Mutating an antibody Fv against a Pseudomonas NTF2 family protein

The target, a nuclear transport factor 2 (NTF2) family protein from an unclassified Pseudomonas: MSNENQTVKSREIALDYLSRVSSGDIDKALELLSSDAKVWFPDKGHMNREELRDILKYAKTCFVDRIALVPYGVTAEGERVAVEVKGDAALKSGAAYDNKYHFLFIVKDGLITDLREYLDTIPAQKAFWS

The starting Fv: VH: QVQLQQSDAELVKPGASVKISCKASGYAFLWAKIHWAKQKPEQGLEWIGYIRISDGEIKYNEKFKGKATLTADKSSSTAYMQLNSLTSEDSAVYFCKRGPLDHWGQGTTLTVSS VL: DIQMTQSPASLSVSVGETVTITCRASENIEKRLAWYQQKQGKSPQLLVYAAKNLEDGVPSRFSGSGSGTQYSLKINSLQSEDFGSYYCQHMGDDPPTFGGGTRLEIK

Backbone model:
Amino acid sequence: MSNENQTVKSREIALDYLSRVSSGDIDKALELLSSDAKVWFPDKGHMNREELRDILKYAKTCFVDRIALVPYGVTAEGERVAVEVKGDAALKSGAAYDNKYHFLFIVKDGLITDLREYLDTIPAQKAFWS
Amino acid sequence: QVQLQQSDAELVKPGASVKISCKASGYAFLWAKIHWAKQKPEQGLEWIGYIRISDGEIKYNEKFKGKATLTADKSSSTAYMQLNSLTSEDSAVYFCKRGPLDHWGQGTTLTVSS
Amino acid sequence: DIQMTQSPASLSVSVGETVTITCRASENIEKRLAWYQQKQGKSPQLLVYAAKNLEDGVPSRFSGSGSGTQYSLKINSLQSEDFGSYYCQHMGDDPPTFGGGTRLEIK
């Protein structure tokens, strides 16, 4: 069994998650997380999968259409996948939302068990939490 | 379904205080502001202020500083507005609203009468 | 603070007519404007966001337009259920103030 096979699978699952979130398919995106997945944000702390569902569904309501999440760098080794992402959306407030993210995924047995979403919290706070 | 359920109509005497509640469900309460607005029958809508639930930041319209006090209880997903030193000018319908968008509470009618 | 000047304050019209309501902001709000409809005894309901986008379920006879400081809500071929009050609200800066409102009454 090679680390390269796990790395490919882990990378695919991480990128699939981002694609599903970007498409606005929140429930389908969360199917890629284990039921006991640990989620973390820098300004929100630790949360579970269902709390993440609530946040993502709320954020979706703020968009005119959807958020474009475009990966521009991927580093993967075994079960760990780090993804640099550019996010862009038009907001229902009339403002534009731009951000850059660094996601860290831990993938075990084909499911995301840990998700850490690093981002610039100022634009996010203005867009969603104001 | 996002819902903002406000407390029932109030009939109060001049000089009293009242506390109007706004119970939220169907969304991540911690992460959005709750805004409050006043509407008199002949005067349209006035913005009172907001409370940002995550850190408790509050901003008031200058007109309502000292009149209104905004608070929230994260554990019950409920925002509150207390109105002090009531006069007949405070008789109005008061709304809570999830900011920045479209979900309004049903309104709470306040009648200040001697 | 940004001031919103909404006109007209009231309008008496017949079913089938076309109505335009305007809001002028005291400074550029970059299309950060919403329109609400309020029927008597009810809470306001969002019609238009970001100046021109219709909220889901809003009939296509409603349209929003404008930029900078000048914004309009147009109702084509007015229906009996359209009578009520209309408000604009800017979201460009704090405080997010409302226009003075427009009462739309049956002639």

The heavy chain (HC) sat against helical target residues, including Asp54, Ile55, Tyr58 and Gln125, and also reached Lys44 and the terminal Ser130. The light chain (LC) covered the target's Val64 and the stretch from Lys92 to Ala95. Residues without an HC or LC label belong to the target, and numbering runs sequentially along each chain, with no antibody scheme applied.

All structures and outcomes here were computed, so statements about binding describe a predicted interface that no experiment has checked. Each mutant was built on the best design so far and compared with it.

1. LC R32Y/N53Q. LC Arg32, in CDR-L1, lay across Ser93, Gly94 and Ala95, while LC Asn53, in CDR-L2, only grazed Val64. This mutant came out far behind in the prediction. It could not be placed reliably on the target, leaving no new contacts to read. A rigid ring may follow that stretch less well than a flexible arginine, but either mutation could have been responsible.

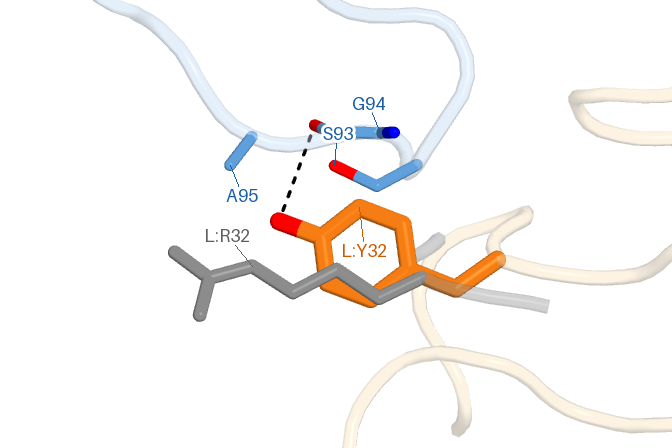
LC R32Y beside Ser93, Gly94 and Ala95, with the old side chain in gray, the new one in orange and target residues in blue. Only one of the repeated predictions is pictured each time, with dashes for its possible hydrogen bonds; some don't hold up in repeat predictions, and the text doesn't count them.

2. HC K33T/R52M. HC Lys33, in CDR-H1, rested on Ser130, and HC Arg52, in CDR-H2, on Gln125. The modelled interface was about as good as before, and the starting design stayed. HC Thr33 still met Ser130, and HC Met52 touched both Gln125 and Trp129. Neither positive charge seemed essential, although opposing effects could have cancelled.

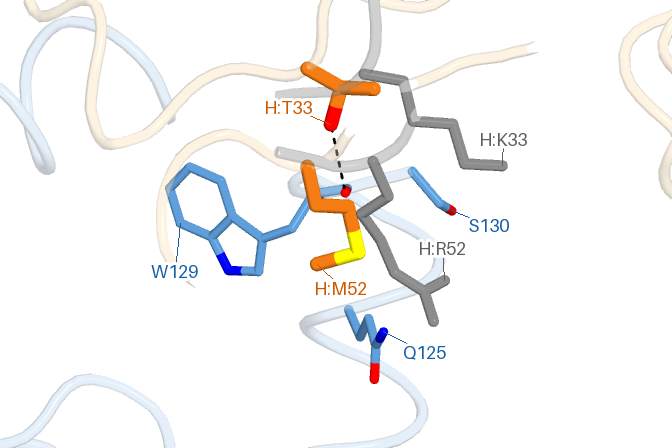
HC K33T/R52M with Gln125, Trp129 and Ser130.

3. LC Y49E. LC Tyr49, a framework residue just before CDR-L2, leaned on Val64 and Lys92. By the model, the mutant was much less likely to bind. No dependable binding position emerged. Glutamate near a lysine might look attractive, but the ring probably mattered as a surface for the valine and for the lysine's hydrocarbon stem.

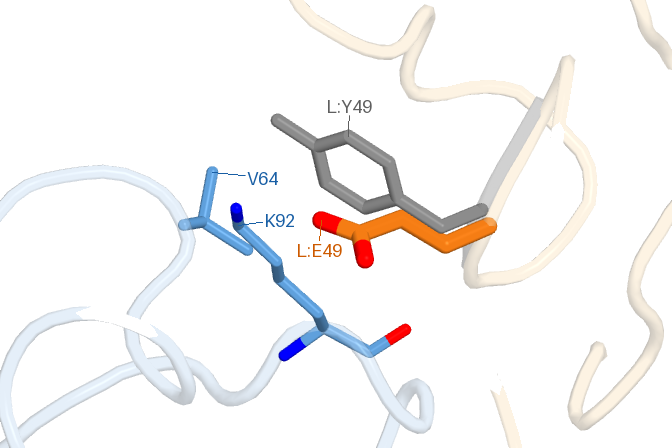
LC Y49E overlaid on the earlier design's pose, with Val64 and Lys92.

4. LC Y49D/M91H. Besides the LC Tyr49 contacts with Val64 and Lys92, this involved LC Met91 in CDR-L3, which touched Ser93. The modelled interface deteriorated sharply. The arrangement of the complex became uncertain. Losing the ring to another acid could have been enough, so the histidine could not be judged separately.

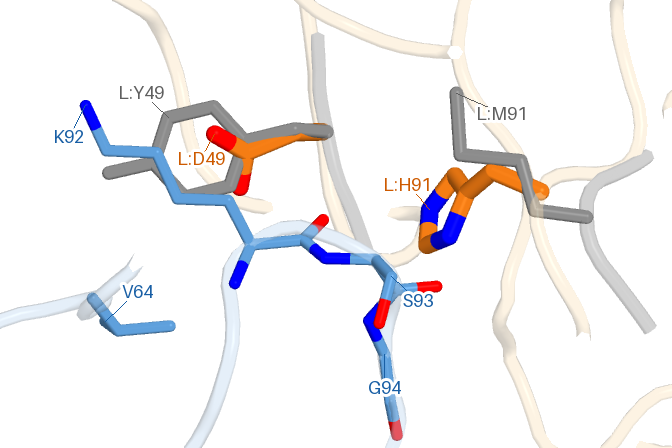
LC Y49D/M91H overlaid on the earlier design's pose, with Val64, Lys92, Ser93 and Gly94.

5. LC A50V. LC Ala50, in CDR-L2, made a main-chain hydrogen bond with the backbone of Lys92. Valine was expected to reduce affinity. The model did not settle on a trustworthy complex. Such a bond needs the two backbones close together, and a branched side chain may have hindered that approach.

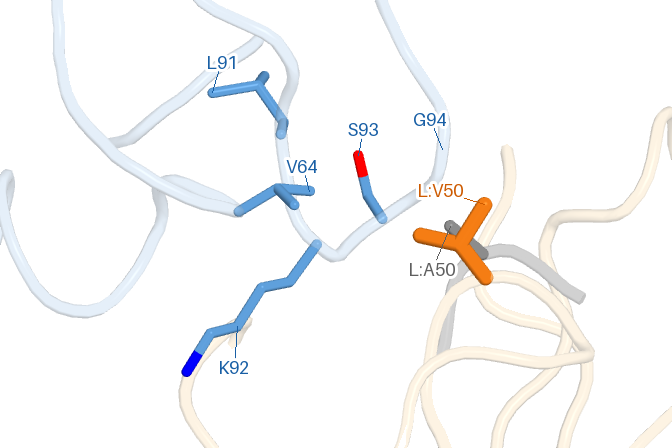
LC A50V among Val64, Leu91, Lys92, Ser93 and Gly94.

6. HC A28G and LC R32L. HC Ala28, in CDR-H1, touched Asp54, and LC Arg32 covered Ser93 through Ala95. The pair fell well behind in the prediction. Its placement was too doubtful for contacts to be assigned. Glycine removes a methyl group and loosens a loop, while leucine lacks arginine's reach and polar tip, so either could have contributed.

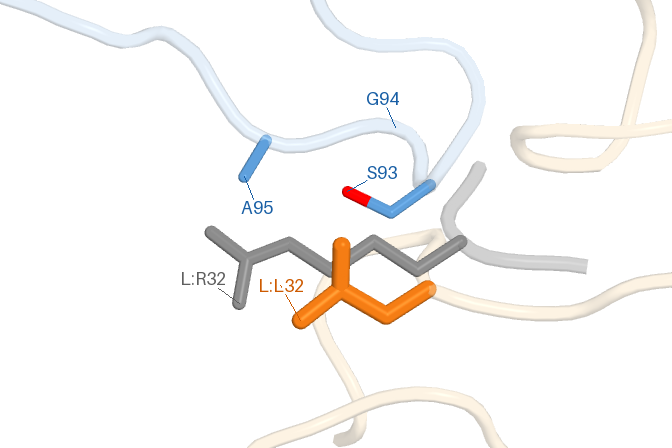
LC R32L next to Ser93, Gly94 and Ala95.

7. LC Y49Q. This put a neutral amide where the tyrosine had met Val64 and Lys92. Predicted binding was far less likely. Again the Fv found no convincing position. Since glutamine fared like the acids, negative charge alone was a poor explanation, and loss of the broad, largely nonpolar ring fitted better.

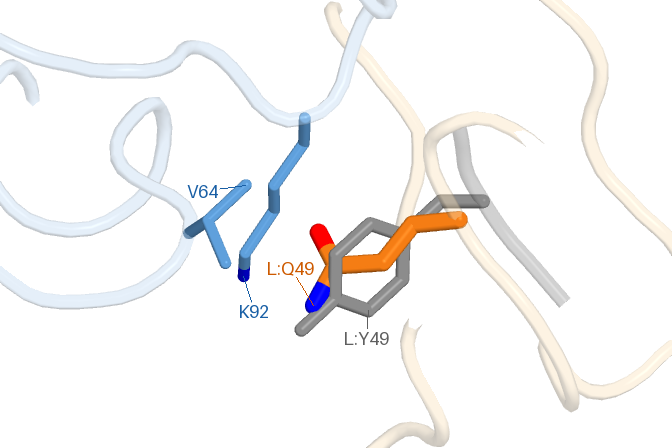
LC Y49Q with Val64 and Lys92.

8. HC W31V. HC Trp31, in CDR-H1, lay against Lys44 and Ile55. The prediction was essentially level, so the tryptophan stayed. HC Val31 touched Ile55 and Tyr58. Elsewhere, HC Lys33 reached Trp129, HC Pro100 reached Ser130 and LC Glu55 formed a salt bridge with Lys92, while HC Arg52 left Gln125. These shifts may have offset the smaller side chain.

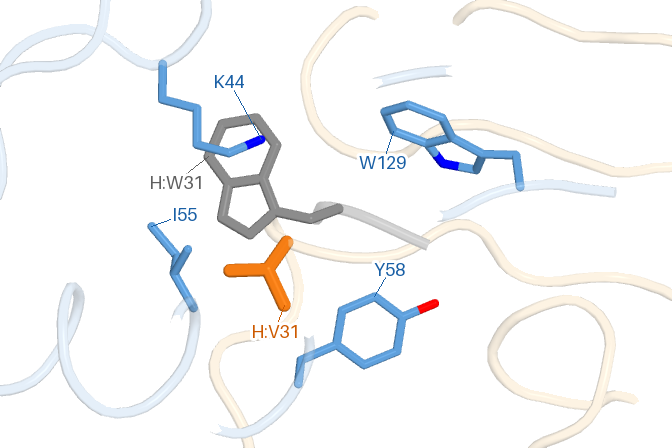
HC W31V with Lys44, Ile55, Tyr58 and Trp129.

9. HC K33A. The lysine that rested on Ser130 was cut back to a methyl group. The modelled interface improved greatly, making this the best design so far. HC Ala33 kept the Ser130 contact, and HC Tyr50 now touched that serine too. Removing a long side chain probably let the target's end settle closer. Threonine had brought no such gain in mutant 2, but it is branched and came with a second mutation.

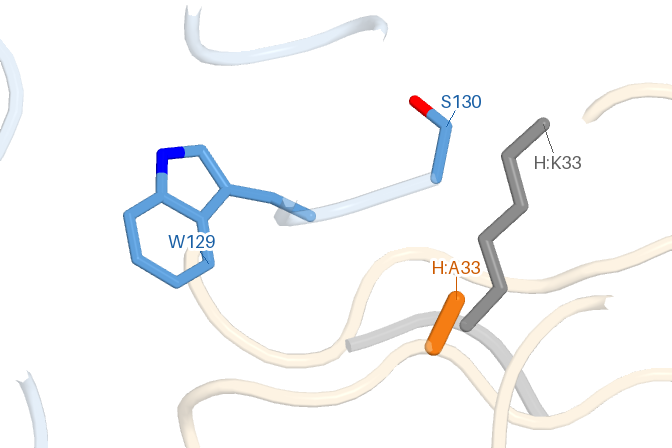
HC K33A beside Trp129 and Ser130.

10. HC S54Y. HC Ser54, in CDR-H2, had no lasting contact with the target. The mutation was expected to enhance affinity and was carried forward alongside HC K33A. HC Tyr54 hydrogen-bonded to Asp43 and Gln125 and lay against Lys44 and Trp129. Tyrosine apparently spanned a gap that serine could not, offering a ring for packing and a hydroxyl for polar partners.

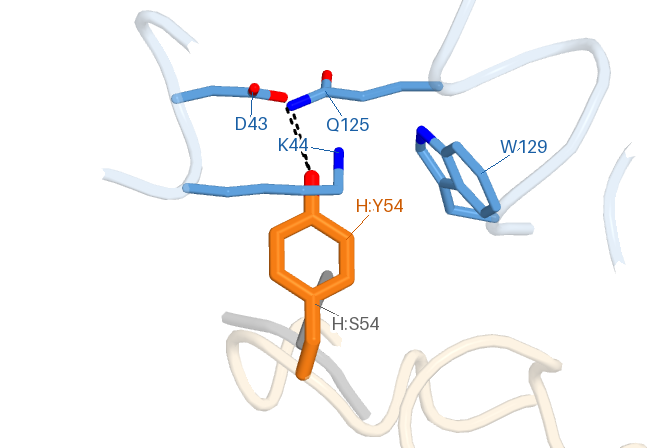
HC S54Y with Asp43, Lys44, Gln125 and Trp129.

11. LC D94N. LC Asp94, in CDR-L3, did not consistently touch the target. Predicted binding hardly moved, and the mutation was not kept. The asparagine made no steady contact either, so the charge here probably mattered little.

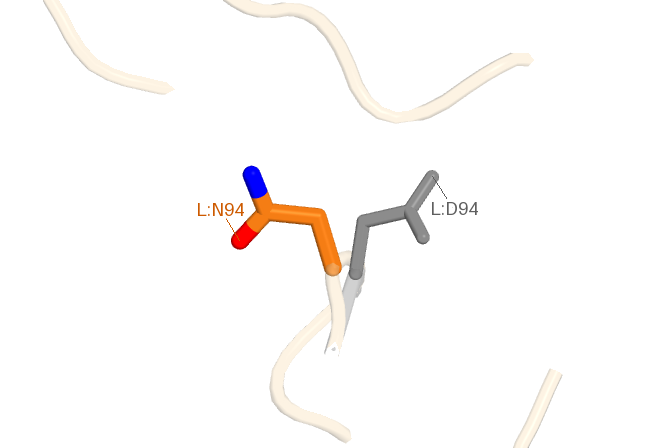
LC D94N, with no target residue near enough to be drawn.

12. HC R52F. By now HC Arg52 lay on Gln125 and Trp129 and hydrogen-bonded to Ser130. The mutant came out roughly even in the prediction, and arginine was retained. HC Phe52 touched only Trp129. HC Tyr54 traded its bonds to Asp43 and Gln125 for one to the Lys44 backbone, HC Glu57 bonded to Gln125, and HC Trp31 lost contact with Trp129. As with methionine earlier, a sizeable nonpolar residue seemed acceptable, here perhaps because neighbours found other partners.

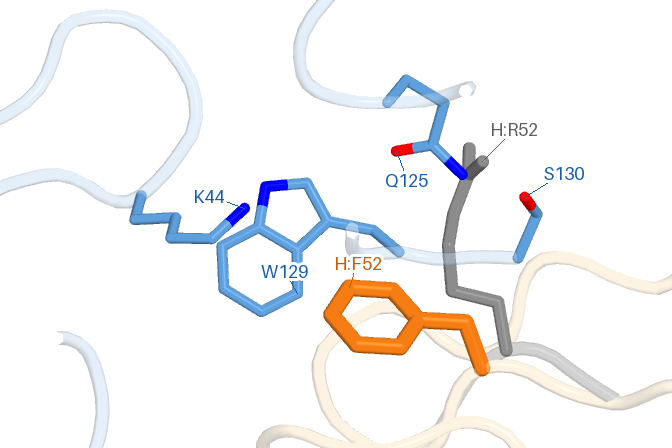
HC R52F with Lys44, Gln125, Trp129 and Ser130.

13. HC A33Q and LC R32S. HC Ala33 sat against Ser130, and LC Arg32 spanned Ser93 to Ala95. A large drop in affinity was predicted. HC Gln33 bonded to the Phe128 backbone and touched Trp129, LC Ser32 bonded to the Ser93 backbone, and HC Arg52 bonded to the Trp129 backbone. However, HC Arg52 lost its bond to Ser130, HC Tyr54 its bond to Gln125, and HC Trp31 its contact with Trp129. The new bonds apparently could not make up for renewed bulk at HC 33, reduced coverage at LC 32, or both.

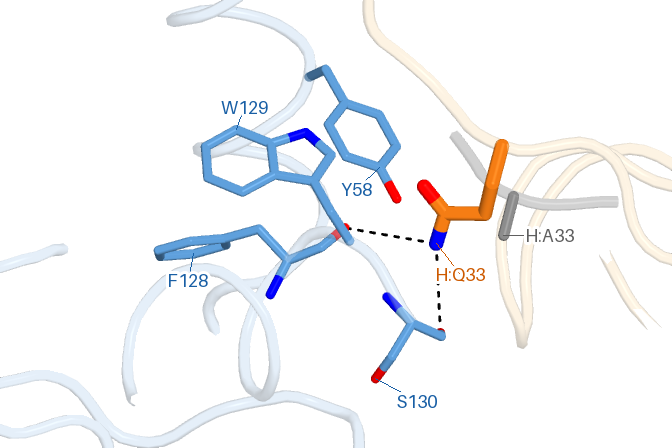
HC A33Q with Tyr58, Phe128, Trp129 and Ser130.

14. HC L101I and LC Y49L. HC Leu101, in CDR-H3, pressed on Lys92, as did LC Tyr49, which also met Val64. The modelled interface deteriorated. HC Ile101 only brushed Lys92 and Ser93, and LC Leu49 touched Lys92 alone. The backbone bond from LC Ala50 to Lys92 disappeared, along with the contacts of LC Met91 with Ser93 and HC Arg98 with Tyr58. Reshaping two neighbours of Lys92 together probably loosened the fit around it.

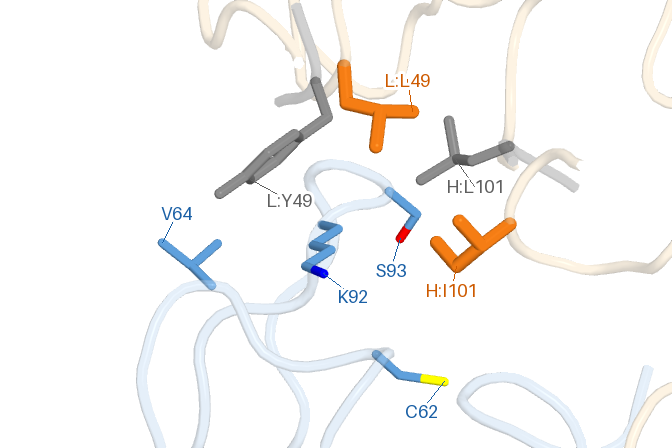
HC L101I and LC Y49L with Cys62, Val64, Lys92 and Ser93.

15. LC Y49I. Here the tyrosine on Val64 and Lys92 was replaced by itself. Isoleucine left the design less likely to bind, by the model. LC Ile49 held on to Lys92 but missed Val64, suggesting that an aliphatic side chain supplied only part of the ring's surface. The setback was milder than with the polar replacements, though those had been made on the starting design.

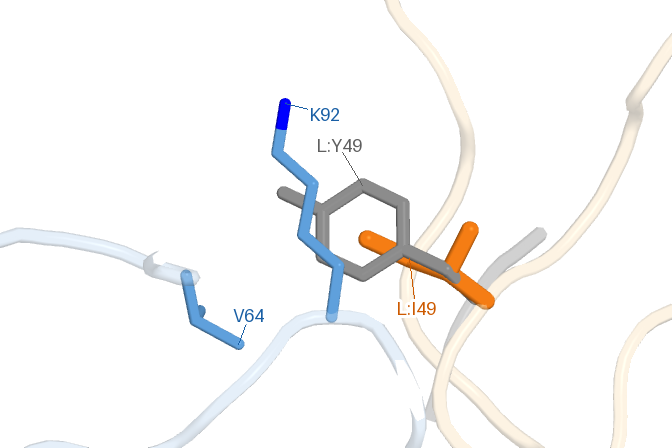
LC Y49I beside Val64 and Lys92.

16. HC P100K/D102N. In CDR-H3, HC Pro100 just skimmed Ser130, and HC Asp102 had no regular target contact. This mutant came out ahead in the prediction, and both mutations were kept. HC Lys100 hydrogen-bonded to the Lys126 backbone and to Ser130, and also lay against the serine. HC Asn102 stayed clear of the target, and HC Arg52 gave up its Ser130 bond. An amino group suits the exposed carbonyls at a helix end, which made the lysine the likelier contributor, but neither mutation was tried alone.

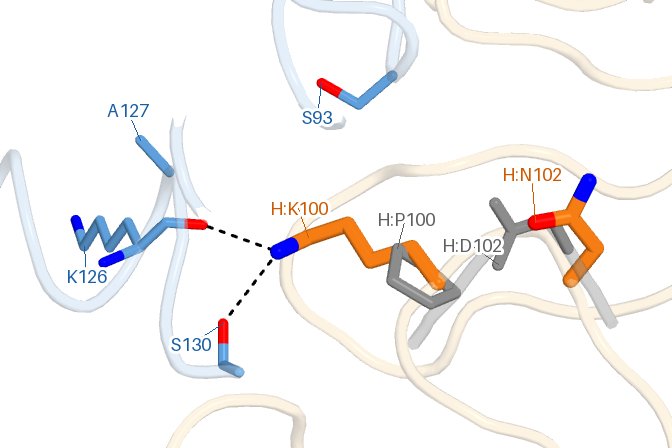
HC P100K/D102N with Ser93, Lys126, Ala127 and Ser130.

Mutant 16 was the best design overall, carrying HC K33A/S54Y/P100K/D102N and an unchanged LC. It came out far ahead of the start in the prediction, with a confidently modelled interface.

The final Fv: VH: QVQLQQSDAELVKPGASVKISCKASGYAFLWAAIHWAKQKPEQGLEWIGYIRIYDGEIKYNEKFKGKATLTADKSSSTAYMQLNSLTSEDSAVYFCKRGKLNHWGQGTTLTVSS VL: DIQMTQSPASLSVSVGETVTITCRASENIEKRLAWYQQKQGKSPQLLVYAAKNLEDGVPSRFSGSGSGTQYSLKINSLQSEDFGSYYCQHMGDDPPTFGGGTRLEIK

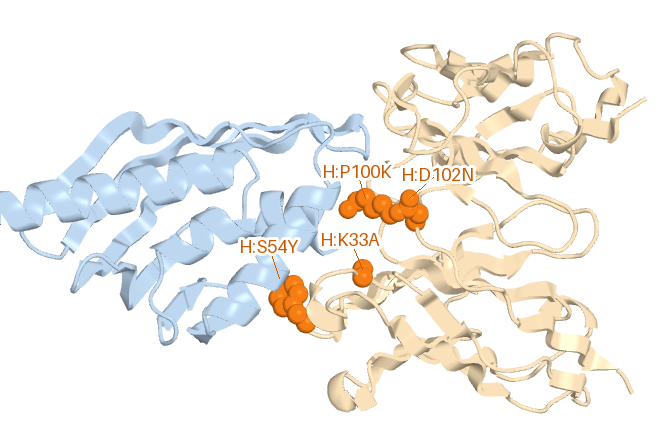
The whole final complex, with the target in pale blue, the Fv in pale orange and side chains that differ from the start as orange spheres.

For this target, the predictions favored room and hydrogen-bonding partners around Gln125 to Ser130. That meant a small alanine at HC 33, a tyrosine at HC 54 reaching Asp43, Lys44, Gln125 and Trp129, and lysine at HC 100, tested only together with HC Asn102. HC 31 accepted tryptophan or valine against Ile55, and HC 52 accepted arginine, phenylalanine or, in a double mutant, methionine.

Around Lys92 to Ala95, the predictions favored what was already there: the ring of LC Tyr49 and a small LC Ala50 with its backbone bond. LC Arg32 and HC Leu101 also looked worth keeping, though they were only replaced in double mutants. By the model, the things to avoid were polar or aliphatic replacements at LC 49, branching at LC 50 and long side chains at HC 33.